# Substitutions in a minibinder against a Rhodopirellula phosphohistidine phosphatase

The target was a phosphohistidine phosphatase from Rhodopirellula, or possibly one domain of it.

Target sequence: MGWEPLRTICSFAGSNRFVPPPSADPTQMRLILMRHAKSDWADARLSDHERPLNARGRRDAPRIAGWMQDNGCQPDFLLSSDSKRTRETAAFLNSRWDSTVPTYFSLDLYLASASAIFQMIRSTKQWLADENGTSISTPETLLVLGHNPGISAAASELLGHSCGFPTAGLAVFECEVSSWSDELGPENCEVWKEIRPKQLP

Starting minibinder sequence: MPSVRVEFNGKSIILELQGDPRKAIIYDGDEVTEVSSEAKVEDDEENDVTIITMDLEYKGKTLTVTAVVEDP

Folding the sequences together gives this model.
Amino acid sequence: MGWEPLRTICSFAGSNRFVPPPSADPTQMRLILMRHAKSDWADARLSDHERPLNARGRRDAPRIAGWMQDNGCQPDFLLSSDSKRTRETAAFLNSRWDSTVPTYFSLDLYLASASAIFQMIRSTKQWLADENGTSISTPETLLVLGHNPGISAAASELLGHSCGFPTAGLAVFECEVSSWSDELGPENCEVWKEIRPKQLP
Amino acid sequence: MPSVRVEFNGKSIILELQGDPRKAIIYDGDEVTEVSSEAKVEDDEENDVTIITMDLEYKGKTLTVTAVVEDP
Repeated sequence: MGWEPLRTICSFAGSNRFVPPPSADPTQMRLILMRHAKSDWADARLSDHERPLNARGRRDAPRIAGWMQDNGCQPDFLLSSDSKRTRETAAFLNSRWDSTVPTYFSLDLYLASASAIFQMIRSTKQWLADENGTSISTPETLLVLGHNPGISAAASELLGHSCGFPTAGLAVFECEVSSWSDELGPENCEVWKEIRPKQLP
Repeated sequence: MPSVRVEFNGKSIILELQGDPRKAIIYDGDEVTEVSSEAKVEDDEENDVTIITMDLEYKGKTLTVTAVVEDP
């Protein structure tokens, strides 16, 4: 039975006795750590930063986006490296969702270490604002789109054991935090699902 | 930068790839030569890598070099 993140059901006392609310909030903040889709090495003139997706990457990104949509974990916000391959991955994700999810592209996430990735997540004042500097509401589902080995190392820290992502691979964590500026770790993040393109039809 | 040691005319030479397998620097004793070539680029979906194969011309012989490349 699938999760429906857009529905929160709260019971009022509607009878002749008080029924206390559930002791646990069924809604959790979610972090998705994702590696960009496969890049294209055919053009030797391109710098690493400018290398685009190849045909497999352009096929895989929509398939991963479809899985996120079907499983109720389509993100509310994207934090992404500013490289060509991460920008194109994001573009193919949005195209499949038929939406434009608010996105912050940052050179600080390009080939970033695990610690730099977590520092960017915590730096909500940098990324959680519109073009006019007005604060955007806190995303319930945040996708971080990055590179190996840092994105895999970040996932490994939350899991408490070694995890390696293939291109377009991701892990979804349910995080018991009240803000993305809070510390994330294995004590407050629990993996819900790990997905690889090879697992999808 | 990855380096590969190969056998050439009965001796060992070193190829240093220039971040792009289409260019290589060959260290043959004190002799340093830069070579370039067209490359065959293949997507190895099973292993999630790119296979780049070059036939380099060096001193009248063809050296076939294969690089296995992961996306950073």

All structures and outcomes described here were computed rather than measured, and real binding may differ.

## Glu70Met

The starting design served as the template, meaning the best design so far, on which a variant was built and against which it was judged. Binder Glu70, a loop residue that only grazed target Trp41, was changed to methionine. The substitution did essentially nothing to predicted binding.

Met70 also just grazed the ring, while binder Arg22 gained a hydrogen bond to the backbone of target Trp41. A more hydrophobic side chain probably had little to offer with so little surface to bury. The template kept Glu70.

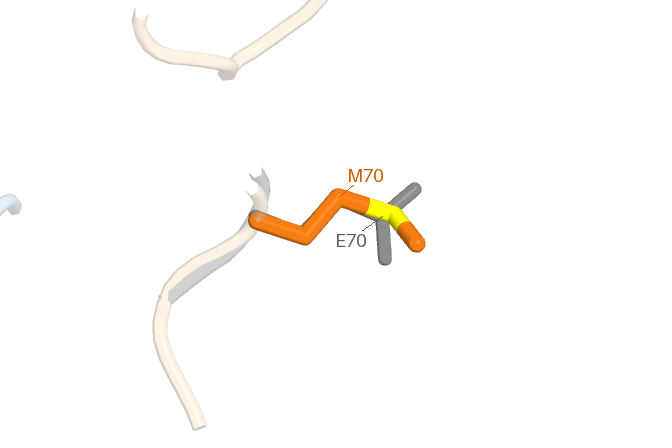
Glu70Met, with the old side chain in gray and the new one in orange; target residues, blue in these close-ups, were too distant to be drawn here. Each close-up shows one of several predicted models, with close polar atoms joined by dashes; a bond that most other predictions lack is treated as absent in the text.

## Val49Leu

Binder Val49, on strand 6, lay at the fringe of target Lys38 and Arg56. With leucine in its place, the modelled interface became neither stronger nor weaker.

Leu49 made the same marginal contacts, and binder Val41 stopped resting against target Ala42. The extra carbon apparently found nothing useful to cover, and the substitution was not kept.

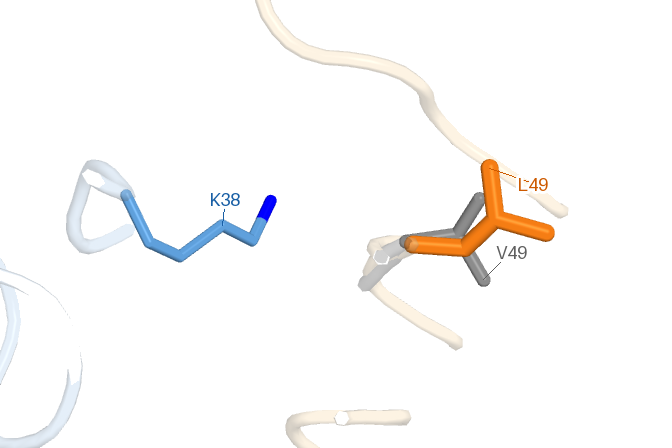
Val49Leu in the binder, shown with target Lys38.

## Asn47Asp

Binder Asn47, a loop residue in faint contact with target Lys198, became aspartate. For this variant, predicted binding held steady.

Asp47 scarcely reached the lysine either, although its binder neighbor Glu46 gained a salt bridge to it. Ion pairs on a protein surface often repay little more than the cost of displacing water, which may have applied here. The template was unchanged.

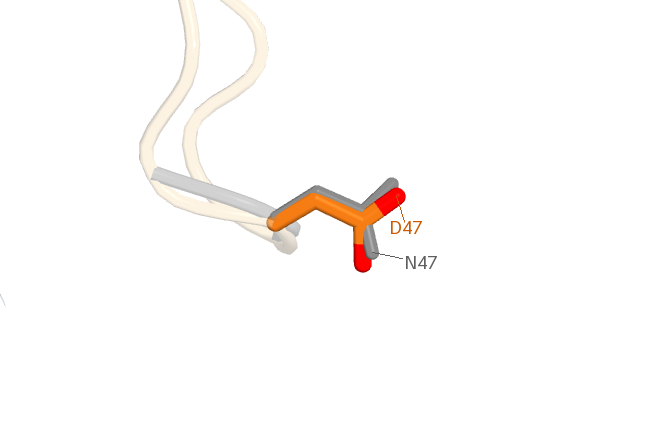
Asn47Asp in the binder, with no target residue near enough to be drawn.

## Ile52Ser

Binder Ile52, on strand 6, brushed against target Trp41. Replacing it with small, polar serine left computed binding as it was.

Ser52 had no consistent contact with the target, and binder Asp20 lost its packing against target Ala44. The isoleucine had probably contributed too little to be missed. With no gain from serine, the template retained Ile52.

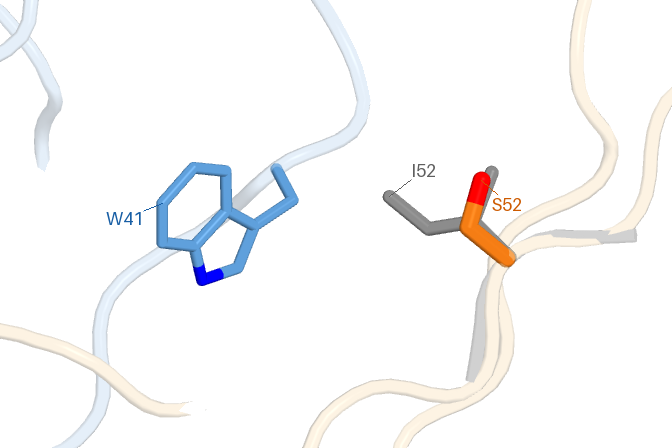
Ile52Ser in the binder, shown with target Trp41.

## Asp71Leu

Binder Asp71, in the C-terminal loop, was changed to leucine. The aspartate had formed a salt bridge with target Lys38 and hydrogen bonds with target Ser39 and Trp41. It had also nestled against target His36, Lys38, Ser39 and Thr167, with its backbone hydrogen-bonded to target Arg35. Relative to the template, the substitution sharply reduced predicted binding.

The variant could not be placed reliably on the target, so no new contacts could be read. Leucine resembles aspartate in shape, but its side chain has no charge and cannot accept hydrogen bonds, so it probably left this polar site unsatisfied. Asp71 stayed.

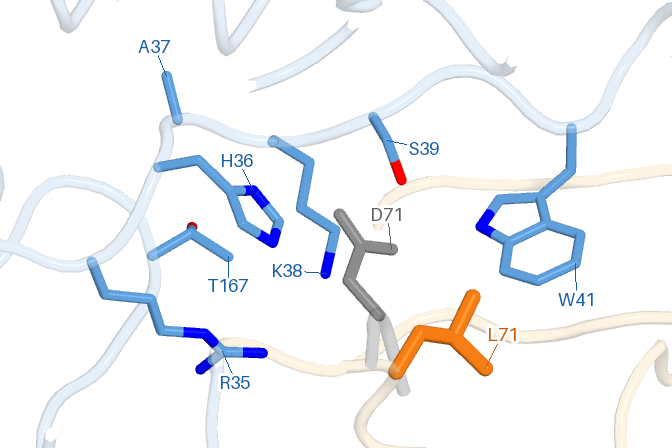
Asp71Leu in the binder, among target Arg35, His36, Ala37, Lys38, Ser39, Trp41 and Thr167.

## Pro72Ala

The binder's terminal residue, Pro72, leaned on target Trp41 while its backbone hydrogen-bonded to target His36, Arg85 and His147. With alanine there, the interface was predicted to be about as strong as before.

Ala72 kept only the backbone bond to target His36, and binder Arg22 gained a bond to the backbone of target Trp41. The lost contacts may have been worth less than they appeared, since chain ends tend to be mobile. The template kept proline.

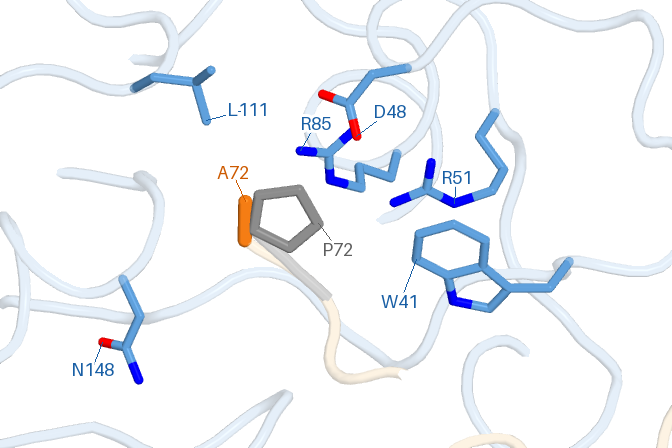
Pro72Ala in the binder, with target Trp41, Asp48, Arg51, Arg85, Leu111 and Asn148.

## Pro72Ser

The same binder proline, with its ring against target Trp41 and its backbone bonded to target His36, Arg85 and His147, was next changed to serine. Expected binding stayed level with that of the template.

Ser72 exchanged those contacts for a main-chain hydrogen bond with the backbone of target Asn148. Together with the alanine variant, this suggested that the terminus could settle in several comparable ways. Serine was not carried forward.

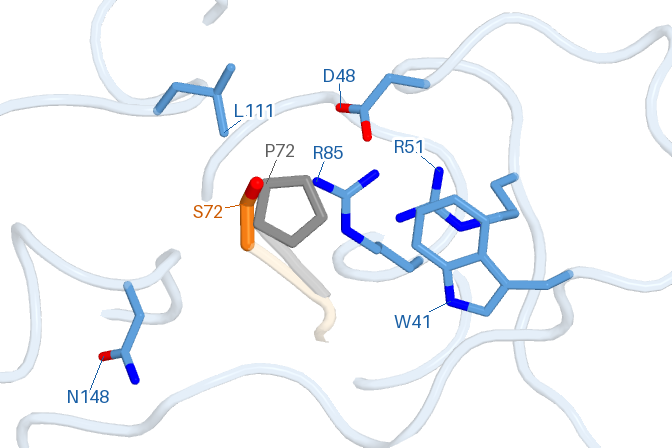
Pro72Ser in the binder, with target Trp41, Asp48, Arg51, Arg85, Leu111 and Asn148.

## Asp43Trp

Binder Asp43, on strand 5, hydrogen-bonded to target Asn54 and lay against target Arg56, forming a salt bridge with it. Putting tryptophan at this position greatly weakened predicted binding.

No trustworthy arrangement of the complex emerged. The substitution removed the charge that had complemented the arginine and put a bulky ring in a polar spot, and either change could have been responsible. The template retained Asp43.

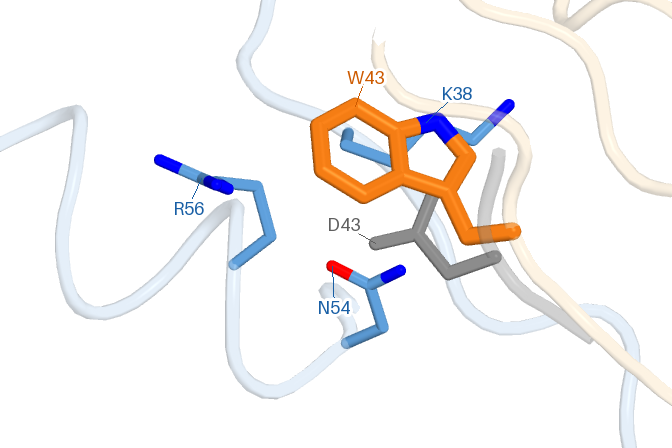
Asp43Trp in the binder, with target Lys38, Asn54 and Arg56.

## Asp43Tyr

Binder Asp43, the partner of target Asn54 and Arg56, was then changed to tyrosine. The effect on modelled binding was a large reduction.

Tyr43 lay against target Lys38 and Arg56 and hydrogen-bonded to the arginine, but the salt bridge and the bond to target Asn54 were gone. Elsewhere, binder Pro2 met target Trp41 and Asp48, and binder Leu17 also reached that tryptophan. Binder Asp20 lost contact with target Ala44, and binder Glu45 with target Arg56.

These scattered changes suggested that the binder had shifted. Both aromatic variants fitted a need for a compact, negative side chain, although neither separated size from charge. Aspartate stayed.

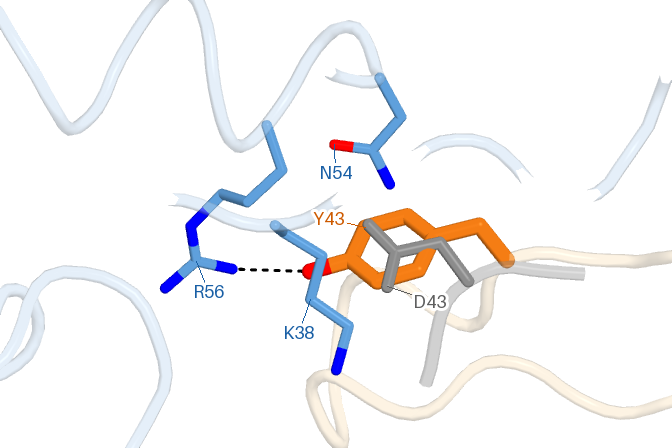
Asp43Tyr in the binder, with target Lys38, Asn54 and Arg56.

## Glu70Trp

Binder Glu70, the loop residue that skimmed target Trp41, became tryptophan. Under this substitution, the computed interface neither gained nor lost appreciable strength.

Despite its size, Trp70 made only glancing contact with target Trp41. As with methionine, the position seemed poorly placed to bring a side chain onto the target. The template was left alone.

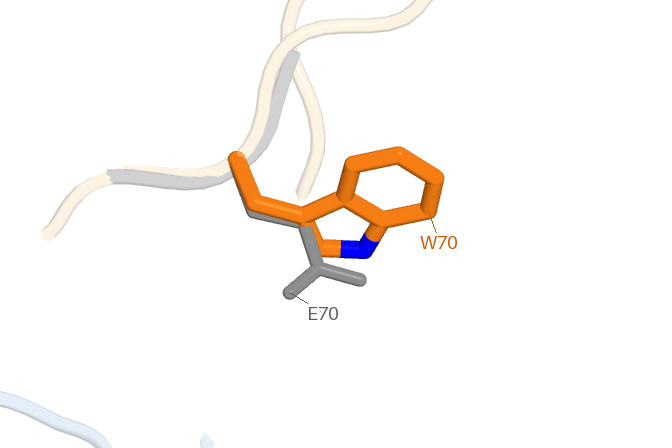
Glu70Trp in the binder, with no target residue within drawing range.

## Val69Leu

Binder Val69, on strand 7, sat against target Trp41 and was lengthened to leucine. For this variant, predicted binding was about the same.

Leu69 rested on the same tryptophan. Either aliphatic side chain apparently supplied an adequate nonpolar surface for the ring, and the template kept valine.

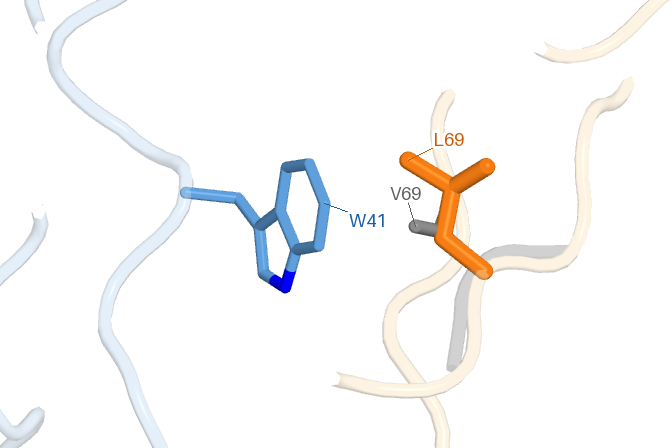
Val69Leu in the binder, shown with target Trp41.

## Asp71Arg

Binder Asp71 paired with target Lys38, hydrogen-bonded to target Arg35, Ser39 and Trp41, and touched target His36 and Thr167. Changing this loop residue to arginine severely weakened expected binding.

The prediction gave no dependable placement for the variant. A long, positive side chain was probably ill suited to a site bordered by lysine and arginine. Because neutral leucine had also fared badly, losing the carboxylate was the simplest explanation for both results. Asp71 remained.

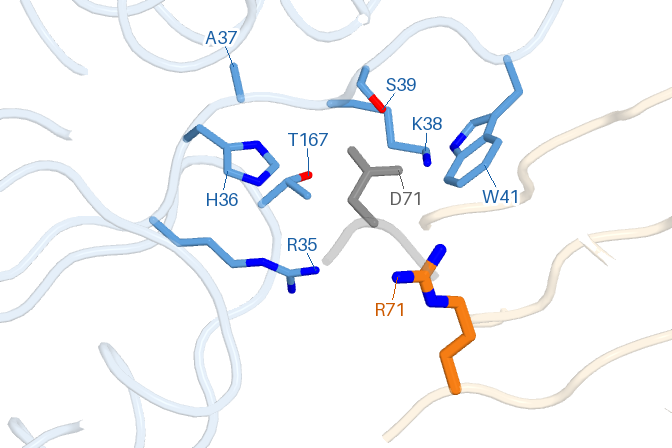
Asp71Arg, with the variant laid onto the template's pose beside target Arg35, His36, Ala37, Lys38, Ser39, Trp41 and Thr167.

## Asp20Gly

Binder Asp20, a loop residue resting against target Ala44, was changed to glycine. Relative to the template, this improved predicted binding.

Gly20 formed a backbone-to-backbone hydrogen bond with target Ala44. Binder Gln18 gained a hydrogen bond to target Arg51, and both it and binder Pro2 now lay against target Trp41. Binder Asp43 lost its packing with target Arg56 but kept the salt bridge, and binder Glu45 no longer sat near the like charge of target Asp60.

Glycine has no side chain and allows backbone angles that other residues resist, so it may have let the loop fit the target more closely. This variant became the new template.

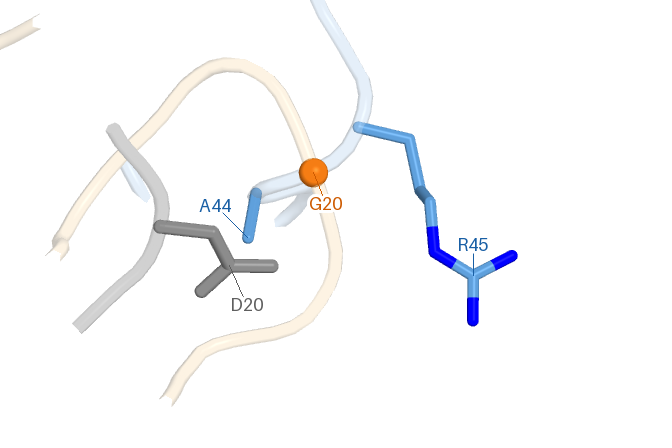
Asp20Gly, with the old binder laid onto the new pose beside target Ala44 and Arg45.

## Val49Trp

In the template carrying Gly20, binder Val49 on strand 6 still only brushed target Lys38 and Arg56. With tryptophan there, the modelled interface came out no stronger and no weaker.

Trp49 grazed target Lys38 alone, and binder Glu45 again lay near target Asp60. Neither leucine nor tryptophan had gained real packing, which suggested that added bulk had nothing to fill here. The template kept Val49.

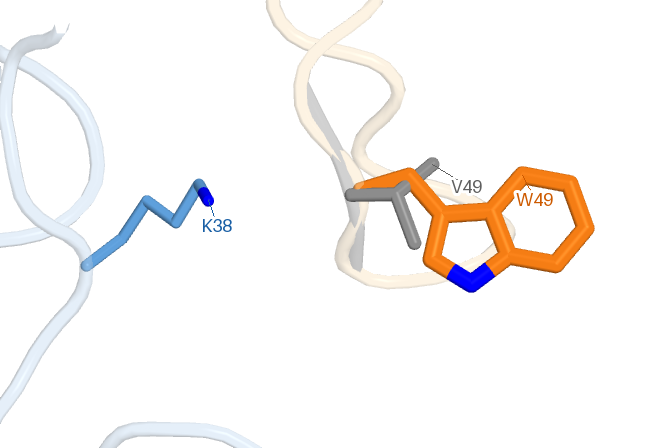
Val49Trp in the binder, shown with target Lys38.

## Ile52Phe

Binder Ile52, the strand 6 residue just within reach of target Trp41, became phenylalanine. For this variant, predicted binding was higher.

Phe52 packed against the tryptophan, while binder Asp71 lost its packing with target Ser39 but kept its hydrogen bonds. The larger, aromatic side chain probably spanned a gap that isoleucine had left open. That would also explain the serine result: shortening a side chain that hardly reached the target cost little, whereas extending it created a contact. Phe52 joined Gly20 in the template.

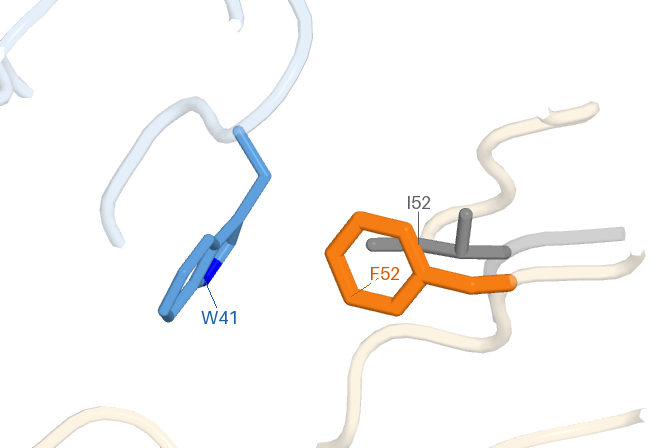
Ile52Phe in the binder, shown with target Trp41.

## Phe8Tyr

Binder Phe8, on strand 1, had no persistent contact with the target. Changing it to tyrosine left computed binding essentially where it was.

Tyr8 did not engage the target either, so the added hydroxyl presumably had no partner there. It was not carried forward.

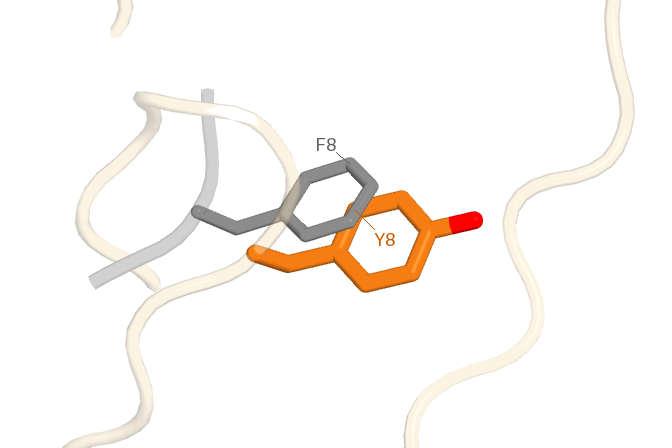
Phe8Tyr in the binder, with no target residue close enough to be shown.

## The resulting design and the target's preferences

The best design overall carried Asp20Gly and Ile52Phe. It was predicted to bind better than the starting design, and its interface was modelled with confidence.

Final sequence: MPSVRVEFNGKSIILELQGGPRKAIIYDGDEVTEVSSEAKVEDDEENDVTIFTMDLEYKGKTLTVTAVVEDP

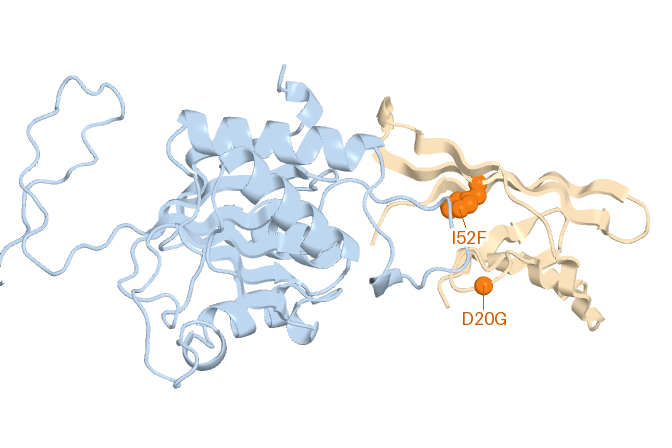
The whole final complex, with the target in pale blue, the binder in pale orange and the side chains that differed from the start as orange spheres.

The predictions favored short acidic side chains facing the target's basic residues, above all binder Asp71 at target Lys38 and binder Asp43 at target Arg56. Binder Asp48 also formed salt bridges with target Arg35 and Arg56, as did binder Glu45 with target Arg59, though neither position was varied.

Around target Trp41, they favored nonpolar side chains that reached the ring: phenylalanine at binder position 52 and valine or leucine at 69, alongside the untested binder Val41 and Thr50. They also favored glycine at binder position 20. In the final model, the backbone of binder Gly19 and Gly20 hydrogen-bonded to the target loop bearing Ala44 and Leu46, with binder Gln18 engaging target Trp41 and Arg51.

The substitutions tried at binder positions 8, 47, 49, 70 and 72 made little predicted difference. The change to avoid, according to the predictions, was trading the aspartate at binder position 43 for a large aromatic, or the one at 71 for a hydrophobic or positive side chain.